# Mutational analysis of a nanobody designed against YoeB

Target, the putative mRNA interferase YoeB: MTYRICILDNAQDDLDWLRKNDRTSYVKCFDLVREIMNDPRSGSGKPERLRYFEKEVYSRRVNQKDRLVYTIYESLQEIDISSFRGHYD

Starting nanobody (VHH): EVQLVESGGGVVQPGRSLRLSCAASGFTFSYFQMHWVRQAPGKGLEWIGNIDADGITAYNPSLKSLVTISRDDSTNTLYLQMNSLRAEDTAIYYCARARLYIDSSGVTNRIDSWGKGTLVTVSS

Predicted starting complex, target first:
């Protein structure tokens, strides 16, 4: 039913930056993560499948310029979040 | 790459104090919750305590009167101060970093990186 979310190193850097510098987007990130944990393929922030990746990767908009990028591991019921800001990979 | 290097171990007499250090590199030290864990000969891992990014500490209740954890974000160094050492404090002491996980039960920090440890022997 729900996925376990792993916050990768760059994503943790992004969260701490947002916590200190943009609290509105920081709160939005947790709202999006809650949605992703329950249904990672639809919901807020205009989910977009990034089809050139071999793995199942989506993005969502956090604000006008920042994107939440995540990889779904369906067989493990796990999702890795690689970024919350406009720089990722 | 994440690297954690402990130092300050050695042989000390009972009743003495000892401060251990952990030099961190390969990540933004100030953003991560850091832990100390020890393993006595023939026993499992025993959690000592942690310190979060805001400097808030938590300790194993059985050890809280013995230890103090601090961090210096300007030098990327984690510290463990131990006082009134006893023979049962003989152990390998490990520095560890935790990473955030989120699941249906909430947000947790779980250790994902370990140092090689430093041996403390309390012996007369």
């Amino acid at each position: 039913m729900t996925y376990r979310i792993c916050i990768l190193d760059n994503a943790q850097d992004d969260l701490d930056w947002l916590r200190k510098n943009d609290r509105t987007s920081y709160v939005k990130c947790f709202d999006l993560v809650r949605e992703i944990m329950n249904d990672p393929r639809s919901g807020s922030g205009k989910p977009e499948r990034l089809r050139y990746f071999e793995k199942e990767v989506y993005s969502r908009r956090v604000n006008q310029k920042d994107r939440l990028v995540y990889t779904i591991y369906e067989s493990l019921q796990e999702i890795d979040i690689s970024s919350f800001r406009g720089h990722y990979d | 790459e994440v690297q954690l290097v402990e130092s300050g171990g050695g042989v000390v007499q009972p009743g003495r104090s000892l401060r251990l250090s952990c030099a961190a590199s390969g990540f933004t030290f100030s953003y991560f919750q850091m832990h100390w864990v020890r393993q006595a000969p023939g026993k499992g891992l025993e959690w000592i305590g942690n310190i979060d990014a805001d400097g808030i500490t938590a300790y194993n209740p059985s050890l809280k009167s013995l230890v103090t954890i601090s961090r210096d974000d300007s030098t990327n160094t984690l510290y463990l101060q131990m006082n009134s050492l006893r023979a049962e404090d003989t152990a390998i002491y490990y520095c560890a970093r935790a990473r955030l996980y989120i699941d249906s039960s909430g947000v947790t920090n779980r250790i994902d990186s370990w140092g090689k440890g430093t041996l403390v022997t309390v012996s007369s």

The site on YoeB comprised a strand (Arg4 to Ile7), a helix bearing Asp9, Gln12, Asp13, Asp16 and Arg19, and the hydrophobic helical residues Phe30, Val33 and Met37. The nanobody's CDR3 loop paired with the strand, while CDR1 and CDR2 met the polar helix.

All structures and binding effects were computed rather than measured, and may be mistaken. Numbering is sequential along each chain, not by an antibody scheme, and residues belong to the nanobody unless assigned to YoeB. Each variant was made from and compared with the template, the best design up to that point.

## L100T and S104R

Leu100 formed a main-chain hydrogen bond with YoeB Ile7 and rested against YoeB Ile7 and Gln12; Ser104 grazed YoeB Thr2 and Met37. With both mutations, binding was expected to fall far below the starting level. No reliable complex was obtained, and neither mutation could be singled out.

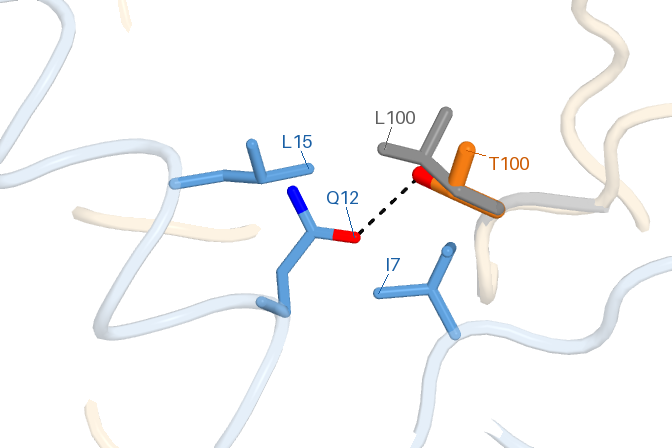
L100T near YoeB Ile7, Gln12 and Leu15, with the old side chain gray, the new one orange and target residues blue. The close-ups each come from a single predicted structure, whose polar contacts are dashed; the discussion ignores those that don't recur across predictions.

## S30Q

Ser30, in CDR1, had no persistent contact with YoeB. Upon S30Q, the complex was predicted to form more readily. Gln30 also lacked stable contacts, leaving the gain unexplained. This variant became the template.

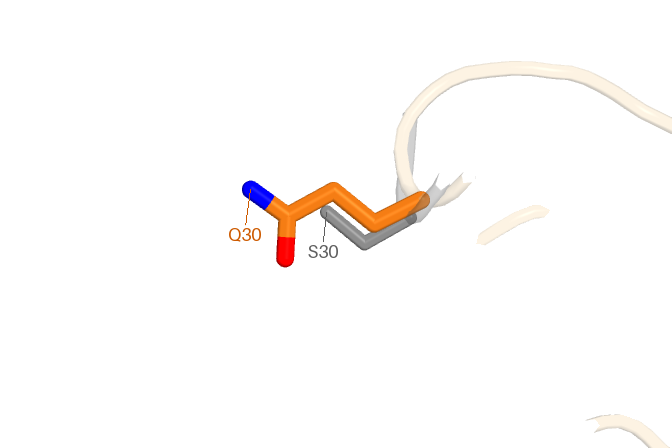
S30Q, with no YoeB residue near enough to draw.

## Y31K

Tyr31 lay against YoeB Asp13 and Asp16, and its backbone hydrogen-bonded to YoeB Gln12. Predicted binding after Y31K was greatly reduced. The variant could not be placed reliably, suggesting that a positive charge was not sufficient here despite the nearby carboxylates.

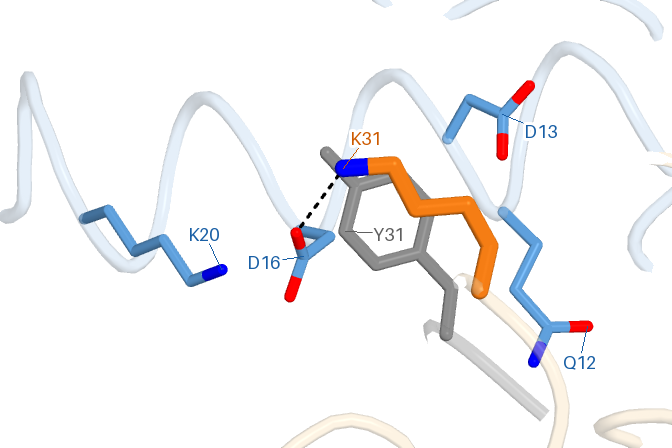
Y31K beside YoeB Gln12, Asp13, Asp16 and Lys20.

## I102L

Ile102, in CDR3, paired with the backbone of YoeB Ile5 and contacted YoeB Ile5, Ile7, Phe30 and Val33. For modelled binding, I102L was harmful. Leucine kept all these contacts, so the cause was unclear; β-branched isoleucine may have fitted the hydrophobic patch more closely.

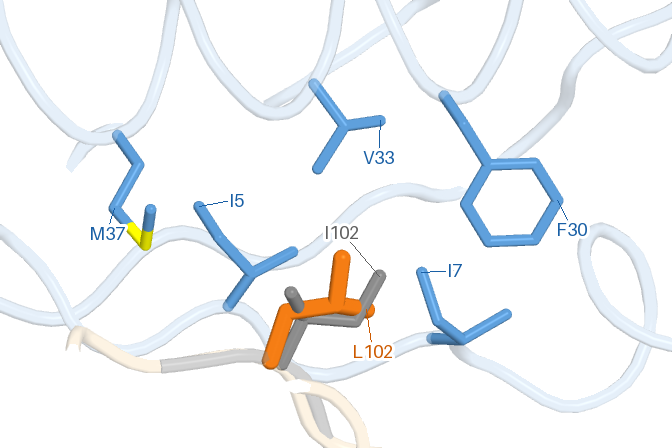
I102L among YoeB Ile5, Ile7, Phe30, Val33 and Met37.

## R99K

Arg99 touched YoeB Cys6, hydrogen-bonded to the YoeB Ile7 backbone and formed a salt bridge with YoeB Asp9. The predicted consequence of R99K was a large loss of binding. Lysine retained only the salt bridge, suggesting that arginine's reach and flat guanidinium group mattered beyond charge.

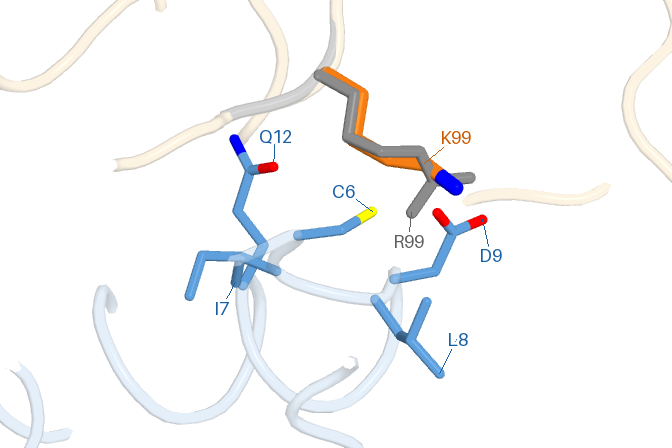
R99K beside YoeB Cys6, Ile7 and Asp9.

## R110E

Arg110, in CDR3, sat near the likewise positive YoeB Arg4. With R110E, binding was expected to increase. Glu110 replaced the repulsion with a salt bridge, which apparently outweighed three losses: the hydrogen bonds from Tyr31 to YoeB Gln12 and from Arg99 to YoeB Ile7, and the salt bridge from Asp54 to YoeB Arg19. R110E joined S30Q in the template.

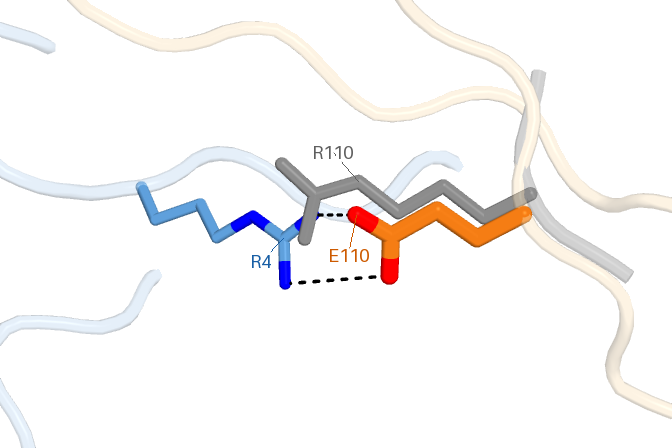
R110E beside YoeB Arg4.

## L100D and E110R

Leu100 lay against YoeB Ile7, and Glu110 paired with YoeB Arg4. Upon both mutations, the complex was predicted to form far less readily. No dependable binding mode emerged. Restored repulsion and a carboxylate facing a hydrophobic surface could both have contributed.

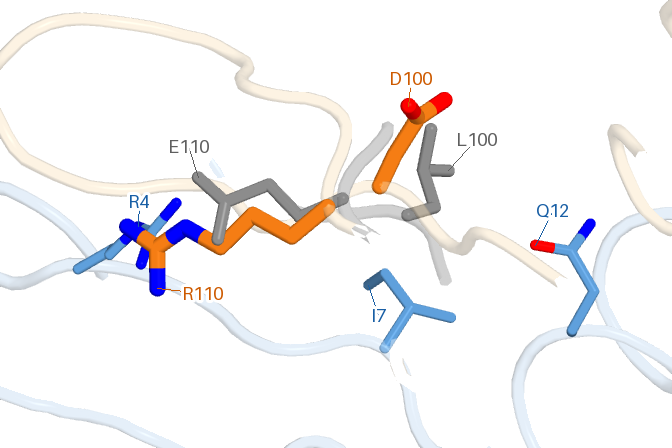
L100D and E110R superimposed on the template's pose, with YoeB Arg4, Ile7 and Gln12.

## Y101D

Tyr101 covered Arg4 and Cys6 on the YoeB strand. Computed binding after Y101D was sharply reduced. The variant's position was uncertain, but any attraction to YoeB Arg4 apparently could not replace the packing of the aromatic ring.

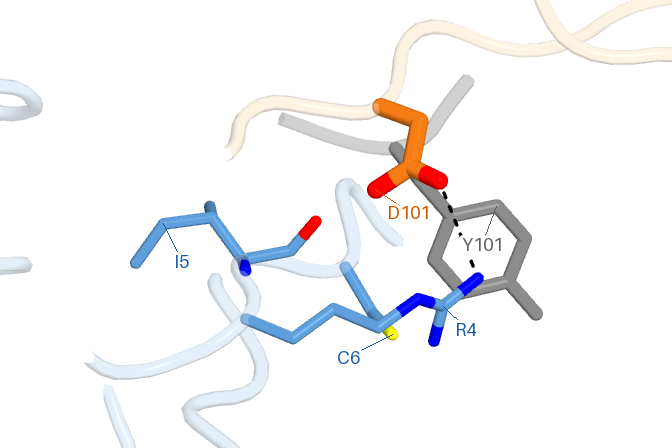
Y101D beside YoeB Arg4, Ile5 and Cys6.

## L100F

Leu100 engaged YoeB Ile7 through both backbone and side chain. For predicted binding, L100F was very harmful. Phenylalanine kept these interactions and also reached YoeB Leu15 and Phe30, so the added contacts may have reflected crowding rather than a better fit.

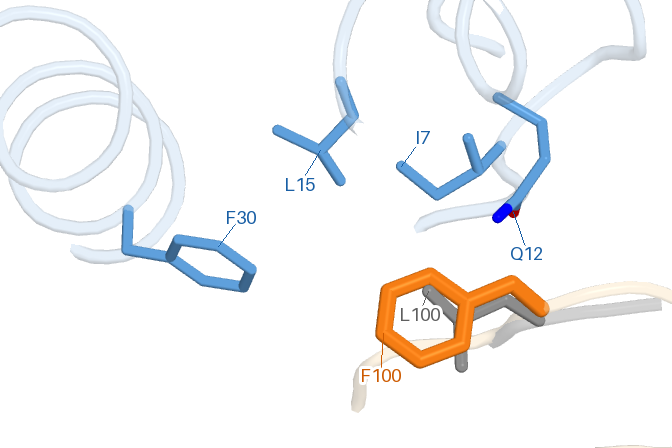
L100F among YoeB Ile7, Gln12, Leu15 and Phe30.

## R97L

Arg97, at the base of CDR3, formed a salt bridge with YoeB Asp9. The modelled consequence of R97L was a large loss of binding. Leu97 made no lasting contact, and the missing charge pair was the likely cause. In CDR1, Tyr31 replaced Thr28 as hydrogen-bond partner of YoeB Asp13 and lost contact with YoeB Asp16.

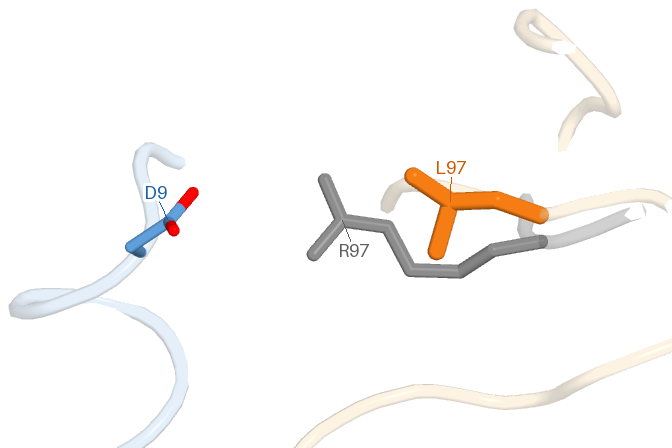
R97L beside YoeB Asp9.

## Y31N and V107P

Tyr31 rested on YoeB Asp13 and Asp16, whereas Val107, in CDR3, had no stable target contact. With both mutations, binding was expected to increase greatly. Asn31 hydrogen-bonded to YoeB Asp13 and still touched YoeB Asp16; Asp54 regained its salt bridge, and Arg99 packed against YoeB Ile7. Pro107 stayed off the target but may have stiffened the loop. Their contributions were not separated, and both mutations entered the template.

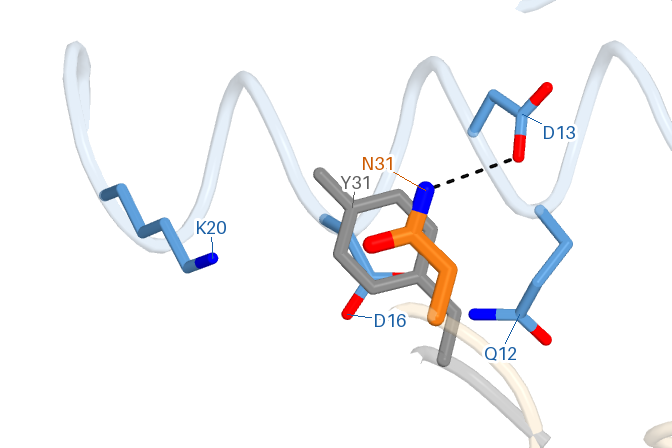
Y31N beside YoeB Gln12, Asp13, Asp16 and Lys20.

## Y101E and D103W

Tyr101 contacted YoeB Arg4 and Cys6, while Asp103 only brushed YoeB Arg4 and Met37. Upon the double mutation, the complex was predicted to form much less readily. Its geometry was unresolved. Losing the tyrosine ring was a plausible cause, as in Y101D, although the bulky Trp103 could have contributed.

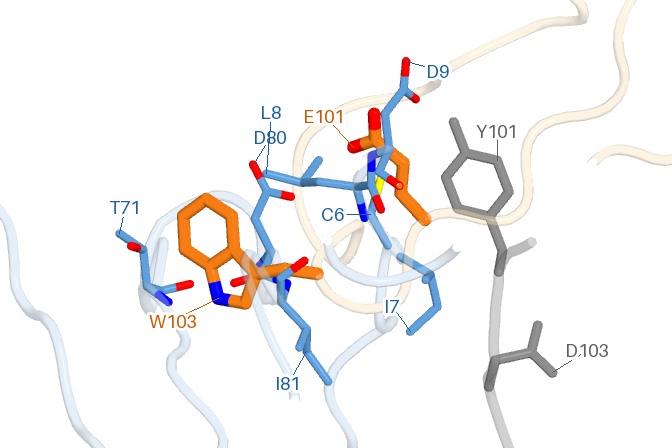
Y101E and D103W superimposed on the template's pose, with YoeB residues including Cys6, Ile7, Leu8 and Asp9.

## L100N and Y101W

Leu100 and Tyr101 together covered YoeB Arg4, Cys6 and Ile7. Predicted binding after their replacement was severely reduced. No trustworthy arrangement was found; the polar amide, the larger ring or both may have disturbed strand pairing.

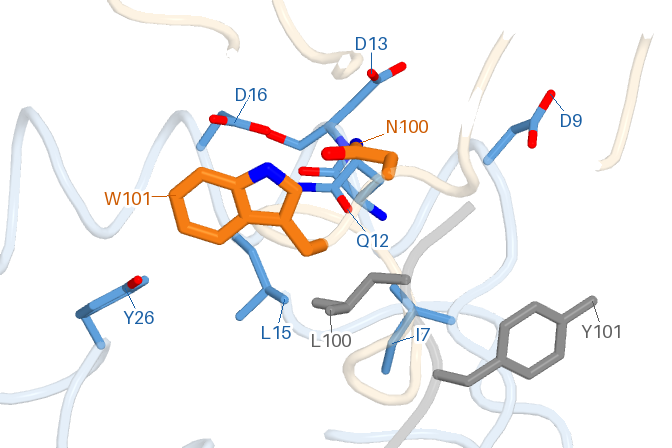
L100N and Y101W superimposed on the template's pose, with YoeB residues including Ile7, Gln12, Leu15 and Tyr26.

## Y101T

Tyr101 spanned YoeB Arg4 and Cys6. For computed binding, Y101T was strongly detrimental. Threonine reached only YoeB Cys6, and Ile102 lost contact with YoeB Ile7, although the Asn31 backbone gained a hydrogen bond to YoeB Gln12. The short side chain probably covered too little of the strand.

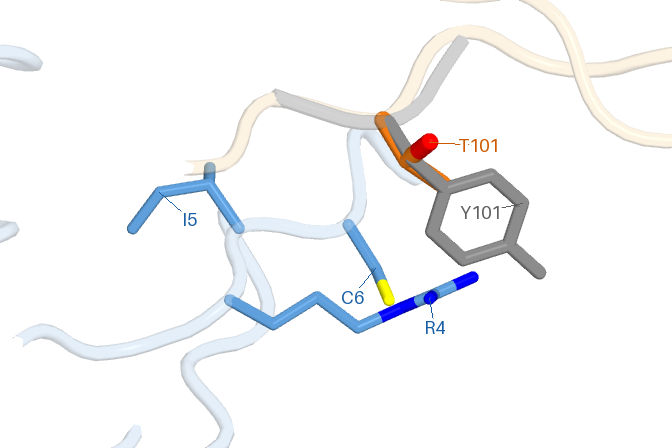
Y101T beside YoeB Arg4, Ile5 and Cys6.

## F32Y

Phe32, in CDR1, leaned on YoeB Asp9 and Gln12. The predicted consequence of F32Y was a loss of affinity. Tyr32 still touched YoeB Gln12 but now hydrogen-bonded to YoeB Asp9, while Arg99 exchanged packing against YoeB Ile7 for a hydrogen bond to its backbone. The new bonds perhaps failed to repay the lost packing.

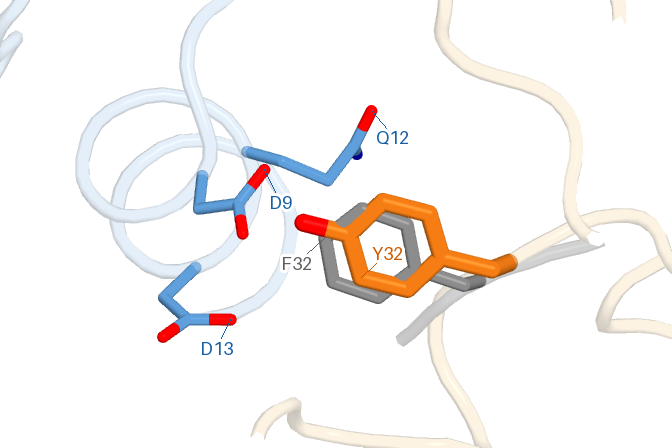
F32Y beside YoeB Asp9, Gln12 and Asp13.

## N31Y and S104A

Asn31 hydrogen-bonded to YoeB Asp13 and touched YoeB Asp16; Ser104 skimmed YoeB Thr2 and Met37. With both mutations, binding was expected to decrease. Tyr31 contacted both aspartates without the hydrogen bond, and Ala104 remained peripheral. This pointed to position 31 without isolating it.

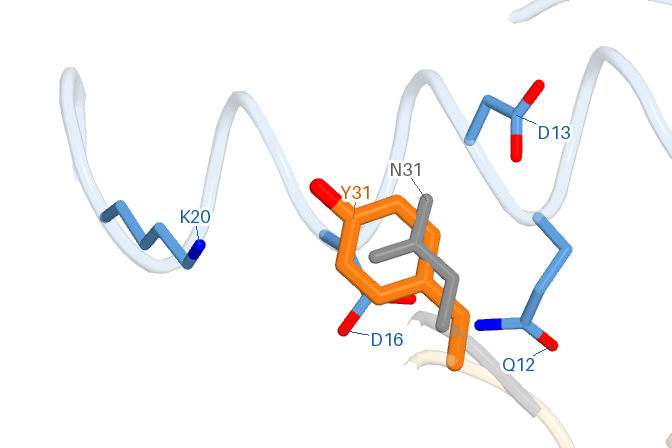
N31Y beside YoeB Gln12, Asp13, Asp16 and Lys20.

## D54E

Asp54, in CDR2, formed a salt bridge with YoeB Arg19. Upon D54E, the complex was predicted to form about as readily. Glutamate kept the bridge and added packing against the same arginine, suggesting that either carboxylate sufficed. The template retained Asp54.

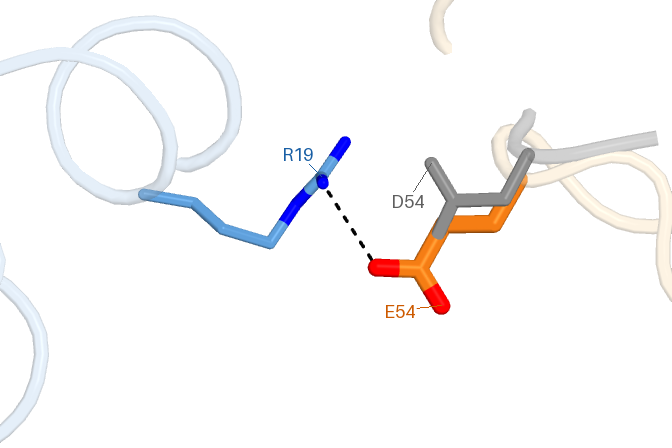
D54E beside YoeB Arg19.

## R99G

Arg99 lay along YoeB Cys6 and Ile7 and paired with YoeB Asp9. Modelled binding after R99G was greatly reduced. Glycine merely grazed YoeB Gln12, to which the Asn31 backbone gained a hydrogen bond. Lost packing and charge, perhaps with greater loop flexibility, were the likely causes.

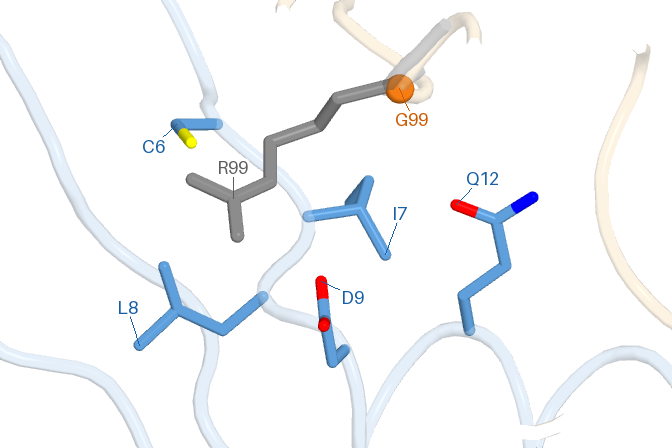
R99G beside YoeB Cys6, Ile7, Asp9 and Gln12.

## The design carrying S30Q, Y31N, V107P and R110E

The best design overall combined these four mutations and was predicted to bind far better than the starting nanobody.

Final sequence: EVQLVESGGGVVQPGRSLRLSCAASGFTFQNFQMHWVRQAPGKGLEWIGNIDADGITAYNPSLKSLVTISRDDSTNTLYLQMNSLRAEDTAIYYCARARLYIDSSGPTNEIDSWGKGTLVTVSS

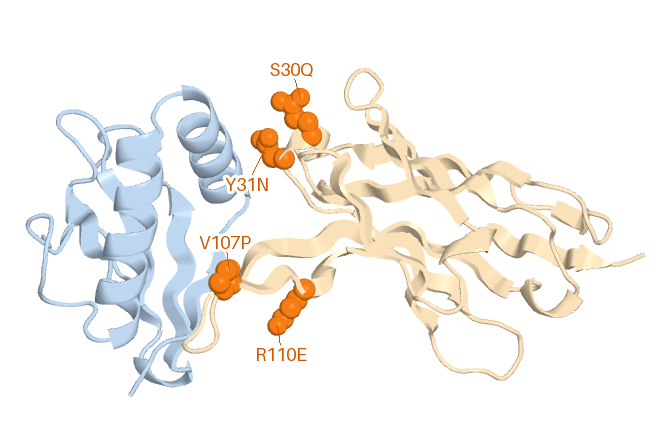
The final complex, with YoeB pale blue, the nanobody pale orange and side chains differing from the start as orange spheres.

The predictions favored a CDR3 paired with the YoeB strand through the backbones of Leu100 and Ile102, with aliphatic side chains of those particular shapes and the aromatic Tyr101 between them. They also favored complementary charges: Arg97 and Arg99 at YoeB Asp9, Glu110 at YoeB Arg4, and either acidic residue at position 54 facing YoeB Arg19. In CDR1, they preferred Phe32, Gln30 and the small polar Asn31, the last introduced together with Pro107.

They disfavored arginine at 110, lysine at 31, small or acidic residues at 101, and the loss of either arginine facing YoeB Asp9. Polar residues at 100 also fared poorly, though they were tested only alongside other mutations. Even the conservative R99K, L100F, I102L and F32Y lowered predicted binding, suggesting that this site required matching side-chain shape as well as charge and hydrophobicity.